User: The target is the glutaredoxin-like domain (DUF836) from the pseudomallei group.
Target sequence: MSSAARFTLYGRGWCHLCDDMRDALAPVAAEFSAGVDYVDIDADPALVARYDEDVPVLLLDGIEVCRHRFDDARVREALARRAP
Starting antibody, heavy and light chains: VH: EVQLVESGPALVKPTQTLTLTCSFSGFSLNDGRIALSWIRQPPGKALEWLALIRVRKYLDYITYSSSLKTRLTISKDTSKSQVVLTMTNMDPVDTATYYCARGEEYSRGNGFSFDLWGRGTLVTVSS VL: QPVLTQPPSASGTPGQRVTISCSGSSSNVVLIRPSWYQQVPGTAPKLLIYGNSKRASGVPDRFSGSKSATSASLAISGLQSEDEADYYCAARDANNPYAVVFGGGTKLTVL
Every structure and every change in binding discussed here is computed, not measured at the bench. Residues are numbered sequentially along each chain. The first variant is heavy Y61E + light V100I. What do the old residues touch, and how does it fare?

Model: In the starting design, heavy Tyr61 lies against the target's Asp19, and light Val100 rests on the target's Trp14. With both mutations, predicted affinity is essentially unchanged, so the starting design remains the best. Glu61 finds no lasting partner on the target, and Ile100 only grazes Trp14. Heavy Arg54 also loses its packing on the target's His16. The likely reading is that the Tyr61 contact adds little, since even an acid facing Asp19 costs nothing visible.

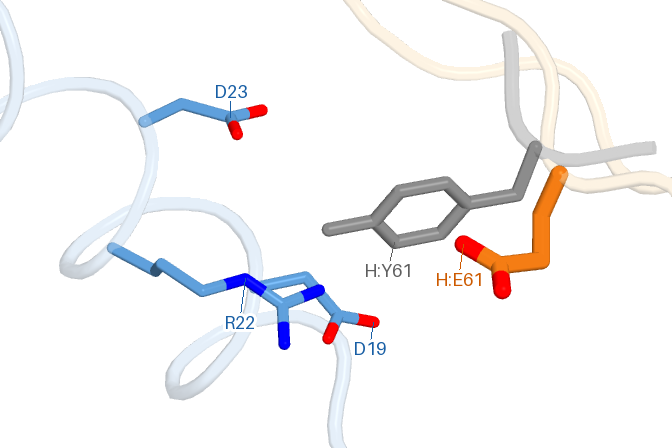
Heavy Y61E near the target's Asp19, Arg22 and Asp23, with the old side chain in gray, the new one in orange and the target's residues in blue. Dashes in these pictures mark polar contacts in a single prediction; only those that persist from model to model count as bonds in the text.

User: Next, light V30T alone.

Model: Light Val30 sits at the rim, only brushing the target's Asp42. The variant is predicted to bind about as well as before, and the best design so far stands. Thr30 makes no stable contact. Val and Thr are similar in size, and with so little contact at the start, there is probably not much here to gain or lose.

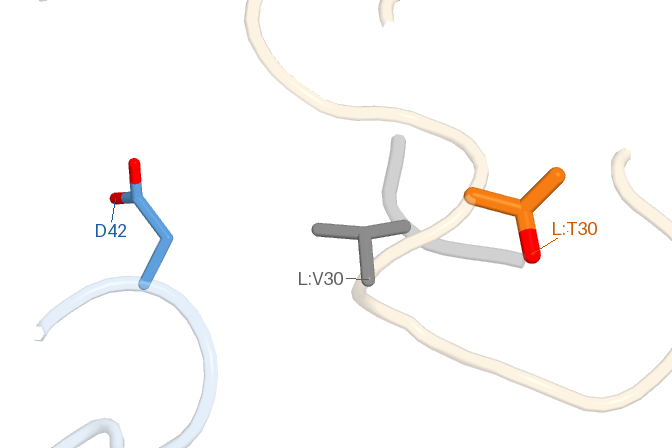
Light V30T beside the target's Asp42.

User: What about heavy R56K + heavy G109D?

Model: Heavy Arg56 is well occupied: it packs on the target's Asp19, hydrogen-bonds to that residue's backbone and forms a salt bridge with Asp23. Heavy Gly109 skims Arg12, Gly13, Trp14 and Cys15. This variant is a poorer predicted binder and is set aside. The model no longer places the antibody with confidence, so the new contacts can't be read. Lys keeps the positive charge but offers fewer hydrogen-bonding groups than Arg, which may matter; the added acid at 109 could be equally to blame.

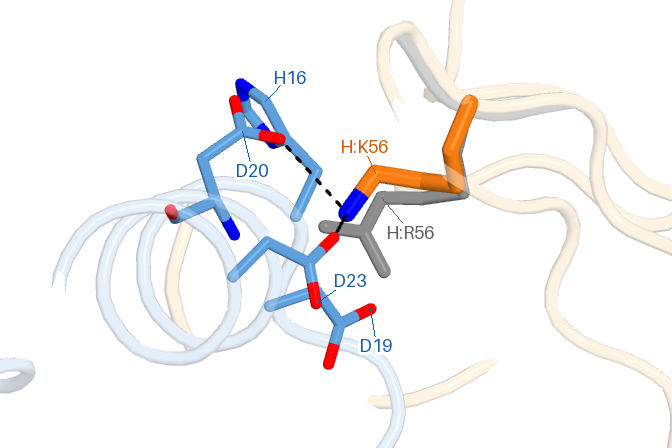
Heavy R56K with the target's His16, Asp19, Asp20 and Asp23.

User: Now heavy G32H + heavy Y61V.

Model: Heavy Gly32 just reaches the target's His16, while heavy Tyr61 packs on Asp19. Predicted affinity holds level, and the best design so far is unchanged. His32 does pack on His16, but Val61 touches nothing steadily. One contact appears and another goes, which may be why the two roughly cancel.

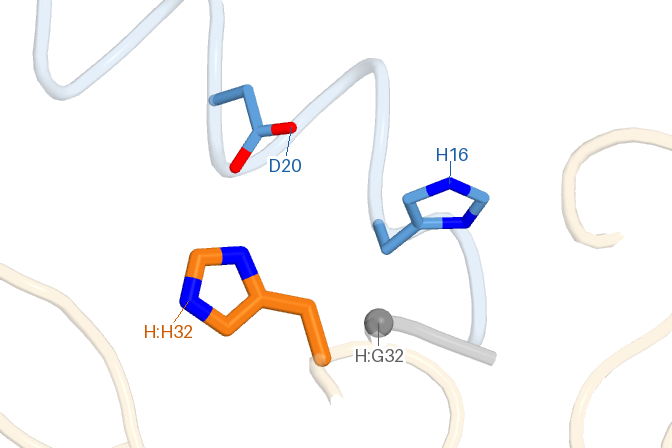
Heavy G32H near the target's His16 and Asp20.

User: The same glycine changes again in heavy G32F + light Y98F.

Model: Light Tyr98 packs on the target's Trp14 and Asp19 and hydrogen-bonds to Asp19; heavy Gly32 still only skims His16. The computed result is a tie, so nothing is carried forward. Phe32 merely grazes His16 and Asp20. Phe98 has no hydroxyl to hydrogen-bond with and now packs on Gly13. Elsewhere, heavy Tyr61 gains a hydrogen bond to Asp23, while heavy Arg54 loses His16. That new bond may offset some of the loss, though the contacts don't settle it.

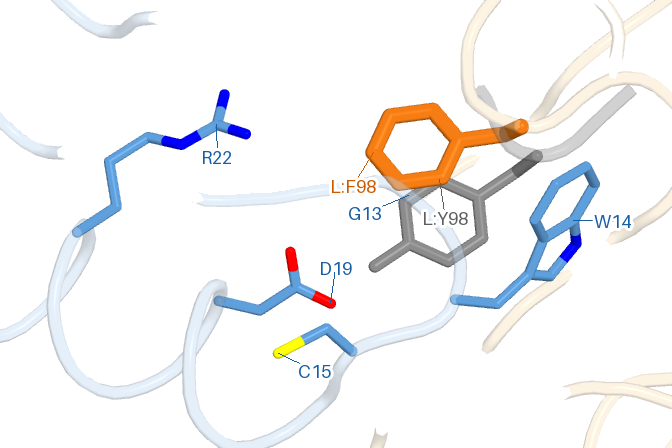
Light Y98F around the target's Gly13, Trp14, Cys15, Asp19 and Arg22.

User: And heavy F112Y + light R33Q?

Model: Heavy Phe112 packs on the target's Trp14. Light Arg33 forms a salt bridge with Asp52, despite sitting near the like-charged Arg12. Together the mutations are predicted to weaken binding, and the best design so far stays in place. No trustworthy placement of the antibody emerges, so there are no new contacts to compare. Gln33 cannot form a salt bridge, a plausible cause, but Y112 was changed alongside it and can't be cleared.

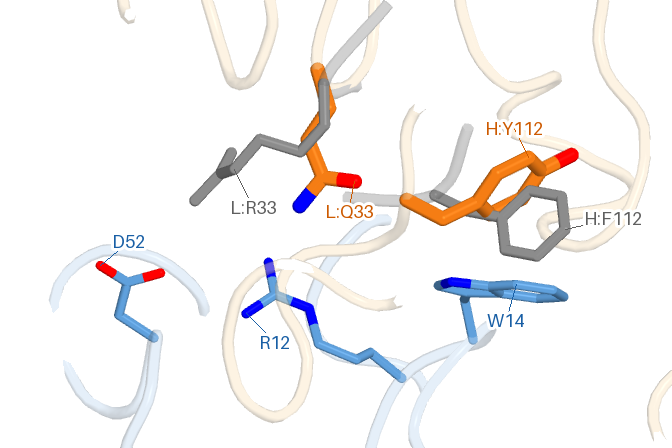
Light R33Q and heavy F112Y, with the target's Arg12, Trp14 and Asp52.

User: Heavy Y58R puts an arginine close to an acid. What happens?

Model: Heavy Tyr58 only brushes the target's Asp23. On its own, this mutation leaves predicted affinity where it was, and the best design so far is kept. Arg58 settles into no stable contact, not even with Asp23. Opposite charge nearby is evidently not enough if the side chain doesn't form the salt bridge.

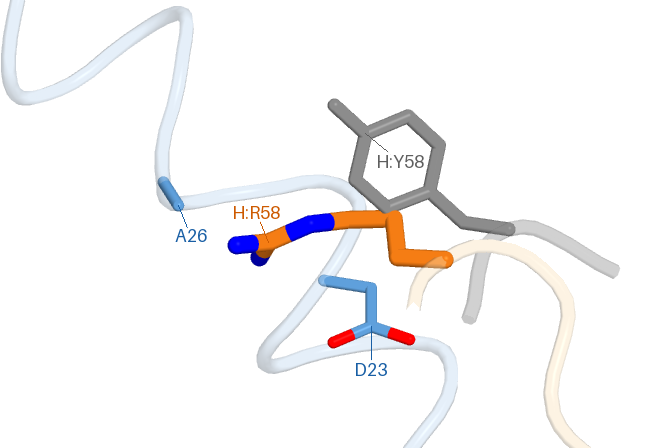
Heavy Y58R by the target's Asp23 and Ala26.

User: Back to heavy 32, this time G32S with nothing else changed.

Model: Gly32 still just reaches the target's His16. This variant is predicted to strengthen binding and becomes the best design so far. Ser32 packs on His16, heavy Tyr61 gains a hydrogen bond to Asp23, and light Arg33 gains a salt bridge with Glu53. Against that, heavy Arg54 loses its packing on His16, and heavy Arg56 its hydrogen bond to the Asp19 backbone. The gain belongs to this one mutation; a small polar side chain probably suits the space beside His16.

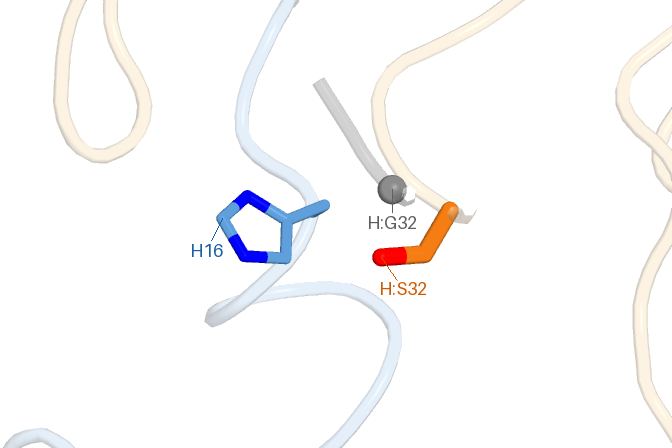
Heavy G32S next to the target's His16.

User: From that design, light R33G + light R92Q.

Model: Light Arg33 now has its salt bridge with the target's Glu53. Light Arg92 packs on Trp14 and forms salt bridges with Asp40 and Asp42. The predicted loss is large, and the serine design remains the best. The modelled complex loses its definition, leaving no reliable contacts to describe. Two positive charges disappear from an acidic stretch of the target, which likely explains much of the damage, although the two mutations can't be separated.

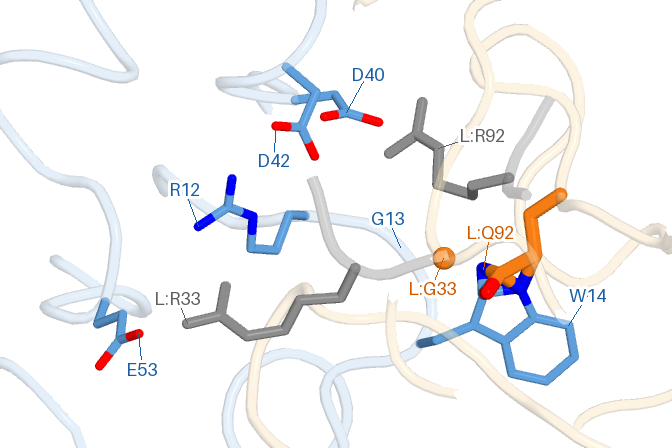
Light R33G and light R92Q, with the target's Arg12, Gly13, Trp14, Asp40, Asp42 and Glu53.

User: Heavy F112P + light A94L next.

Model: Heavy Phe112 packs on the target's Trp14, and light Ala94 barely meets Asp40. The pair gives a predicted gain and is carried forward as the best design so far. Pro112 still packs on Trp14, while Leu94 reaches Asp42 and Ala43. Heavy Phe114 and light Val100 also come to rest on Trp14, and heavy Arg56 regains its hydrogen bond to the Asp19 backbone. Leu is larger than Ala and can cover more surface, but how the credit divides is unknown.

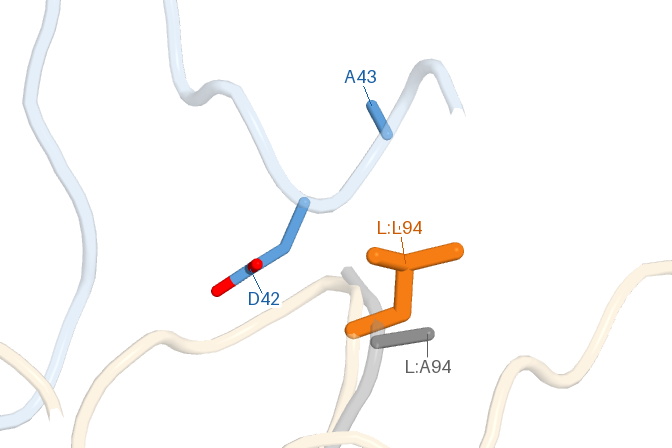
Light A94L against the target's Asp42 and Ala43.

User: Then light R33W + light P97H.

Model: Light Arg33 now forms salt bridges with both Asp52 and Glu53 of the target, again with Arg12 close by. Light Pro97 skims Gly13, Trp14 and Asp40. The variant is a poorer predicted binder, so it is dropped. Trp33 packs on Arg12 and His97 on Tyr38. The new packing doesn't make up the difference, perhaps because Trp carries no charge to pair with the acids.

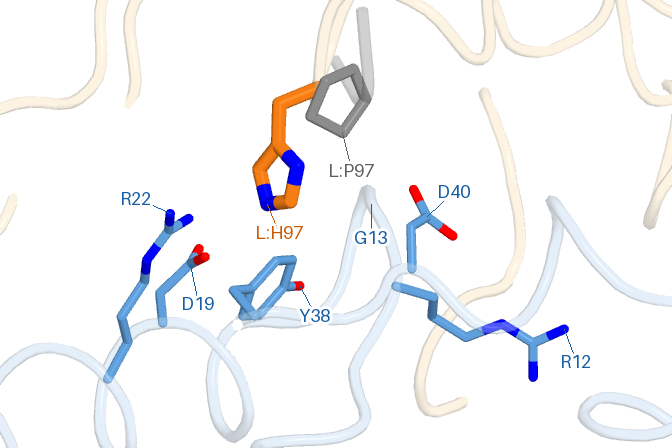
Light P97H among the target's Arg12, Gly13, Asp19, Arg22, Tyr38 and Asp40.

User: What does heavy R54A + heavy G111Y do?

Model: Heavy Arg54 holds a salt bridge with the target's Asp19, and heavy Gly111 grazes Trp14. Predicted affinity is far lower, and the best design so far is untouched. The antibody shifts on the target: Ala54 ends up against Trp14, Tyr111 touches nothing steadily, and heavy Arg56 trades its contacts with Asp19 and Asp20 for a hydrogen bond to the Gly13 backbone. Losing the charge at 54 may loosen the grip on the acidic helix, though the bulky Tyr111 could also push the antibody aside.

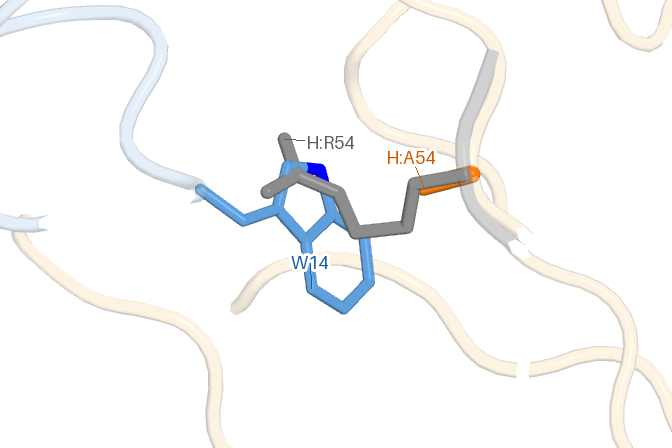
Heavy R54A at the target's Trp14, with the old binder laid onto the new pose.

User: A polar replacement there, then: heavy R54N + heavy F114M.

Model: Heavy Arg54 has the same salt bridge with Asp19, and heavy Phe114 packs on Trp14. This one is also predicted to weaken binding, though less severely, and it is not kept. Neither Asn54 nor Met114 makes a steady contact. Heavy Glu105 loses its hydrogen bond to His16 and sits near the like-charged Asp19, and light Tyr98 loses one to the Cys15 backbone. Asn is polar but uncharged, so it cannot replace the salt bridge; the loss of Phe114 may contribute too.

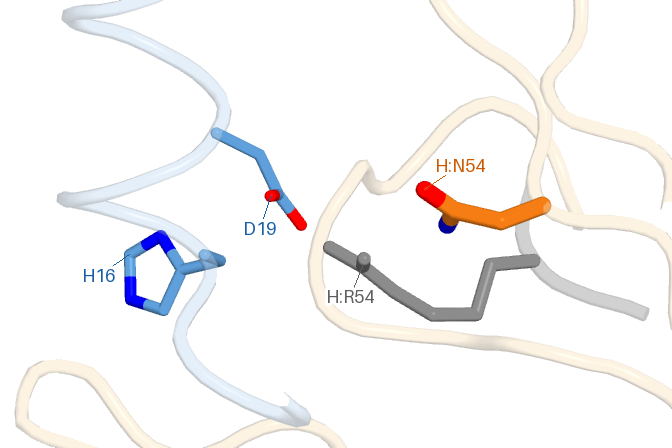
Heavy R54N near the target's His16 and Asp19.

User: Heavy E105G + heavy N110S removes a busy residue. How does it fare?

Model: Heavy Glu105 packs on the target's Trp14, Cys15 and His16, and hydrogen-bonds to His16 and to the backbones of Cys15 and His16. Heavy Asn110 only skims Trp14. Even so, predicted affinity barely moves, and the best design so far stays. Gly105 makes a hydrogen bond to His16 through its own backbone, as does heavy Ser107, while Ser110 skims Trp14 as before. Those backbone bonds may compensate in part, but the contacts alone don't explain so even a result.

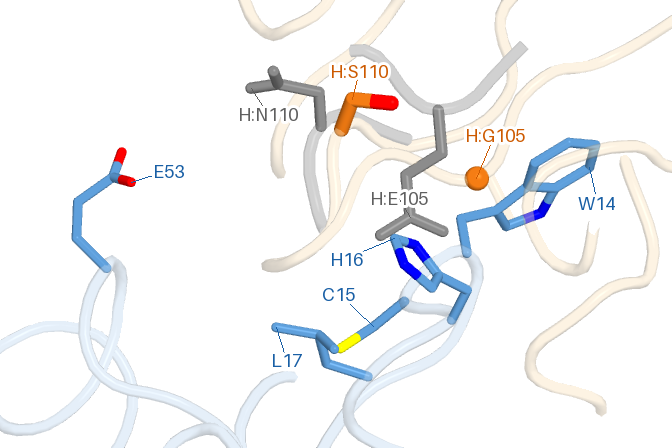
Heavy E105G and heavy N110S, with the target's Trp14, Cys15, His16, Leu17 and Glu53.

User: Now heavy S32N + heavy E104V.

Model: Heavy Ser32 packs on the target's His16; heavy Glu104 has no steady contact. Predicted affinity is higher, and this variant becomes the best design so far. Asn32 keeps the packing on His16, and Val104 just reaches Trp14. Heavy Arg108 now packs on Cys15 and hydrogen-bonds to His68, while light Val100 slips off Trp14. Asn is another small polar residue, consistent with what Ser does there, but Val104 may share the credit.

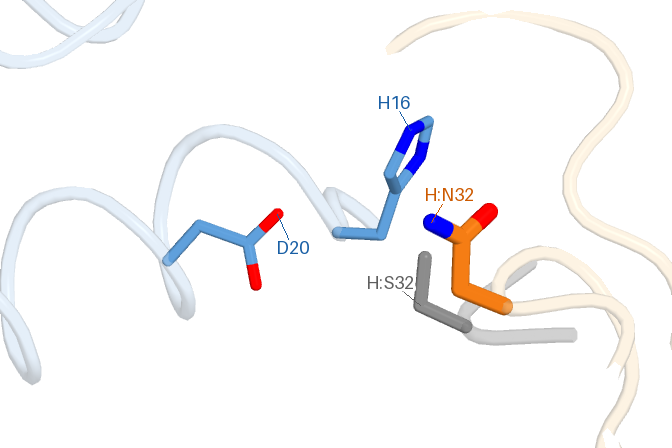
Heavy S32N beside the target's His16 and Asp20.

User: And heavy R108Y + light V100L?

Model: Heavy Arg108 packs on the target's Cys15, Leu17, Glu53, Val55 and His68, with hydrogen bonds to His68 and to the backbones of Glu53 and Val55. Light Val100 barely meets Trp14. The result is a predicted loss, so the Asn32 design is retained. Tyr108 packs only on His16 and Leu17, and Leu100 still just grazes Trp14. Tyr has fewer hydrogen-bonding groups than Arg, which probably accounts for part of the drop.

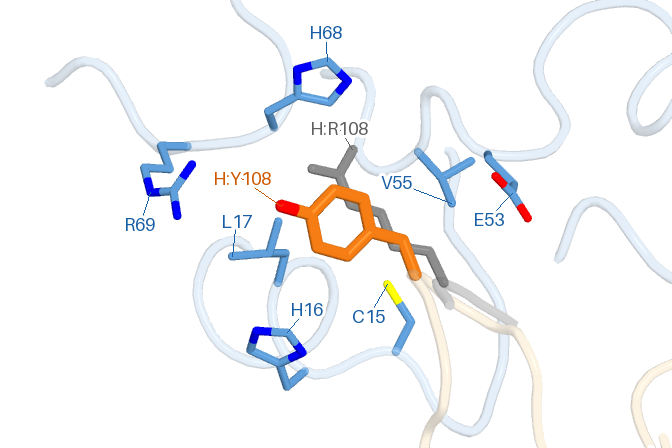
Heavy R108Y around the target's Cys15, His16, Leu17, Glu53, Val55, His68 and Arg69.

User: Which design comes out on top overall?

Model: The one carrying heavy G32N, E104V and F112P with light A94L. It is a far better predicted binder than the start, with its interface modelled at moderate confidence.
Final design, heavy and light chains: VH: EVQLVESGPALVKPTQTLTLTCSFSGFSLNDNRIALSWIRQPPGKALEWLALIRVRKYLDYITYSSSLKTRLTISKDTSKSQVVLTMTNMDPVDTATYYCARGVEYSRGNGPSFDLWGRGTLVTVSS VL: QPVLTQPPSASGTPGQRVTISCSGSSSNVVLIRPSWYQQVPGTAPKLLIYGNSKRASGVPDRFSGSKSATSASLAISGLQSEDEADYYCAARDLNNPYAVVFGGGTKLTVL

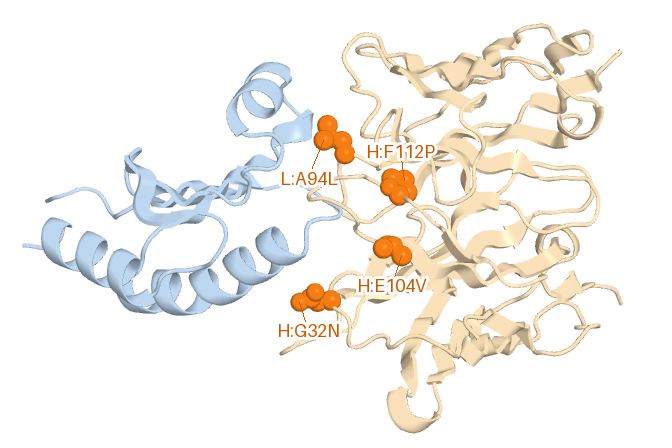
The whole final complex, with the target in pale blue, the binder in pale orange and the side chains that differ from the start as orange spheres.

User: So what does this target want from a binder?

Model: The predictions favor positive charge against its acids. Heavy Arg54 and Arg56 face Asp19, Asp20 and Asp23; light Arg33 and Arg92 face Asp52, Asp40 and Asp42. Every variant that replaces one of these is predicted to bind less well, even when Lys keeps the charge at 56. Each also carries a second mutation, so no single arginine's share is known. Heavy Arg108 also looks worth keeping, for its reach across Cys15, Leu17, Glu53, Val55 and His68, with the same caveat.

Beside His16, heavy 32 favors a small polar residue. Ser helps on its own and Asn does well in a pair, whereas His and Phe, also tried in pairs, bring no gain. Trp14 wants nonpolar or aromatic cover, which heavy Leu52, Pro112 and Phe114 and light Tyr98 provide. Leu at light 94 adds packing on Asp42 and Ala43, though it arrived together with Pro112.

Heavy 58 and 61 and light 30 appear tolerant, so they are poor places to look for large gains. What to avoid is trading the arginines for neutral side chains, or adding charge where it forms no contact, as at heavy 58. A busy contact map is no guarantee either: heavy Glu105 touches a great deal, yet the variant without it is predicted to bind about equally well.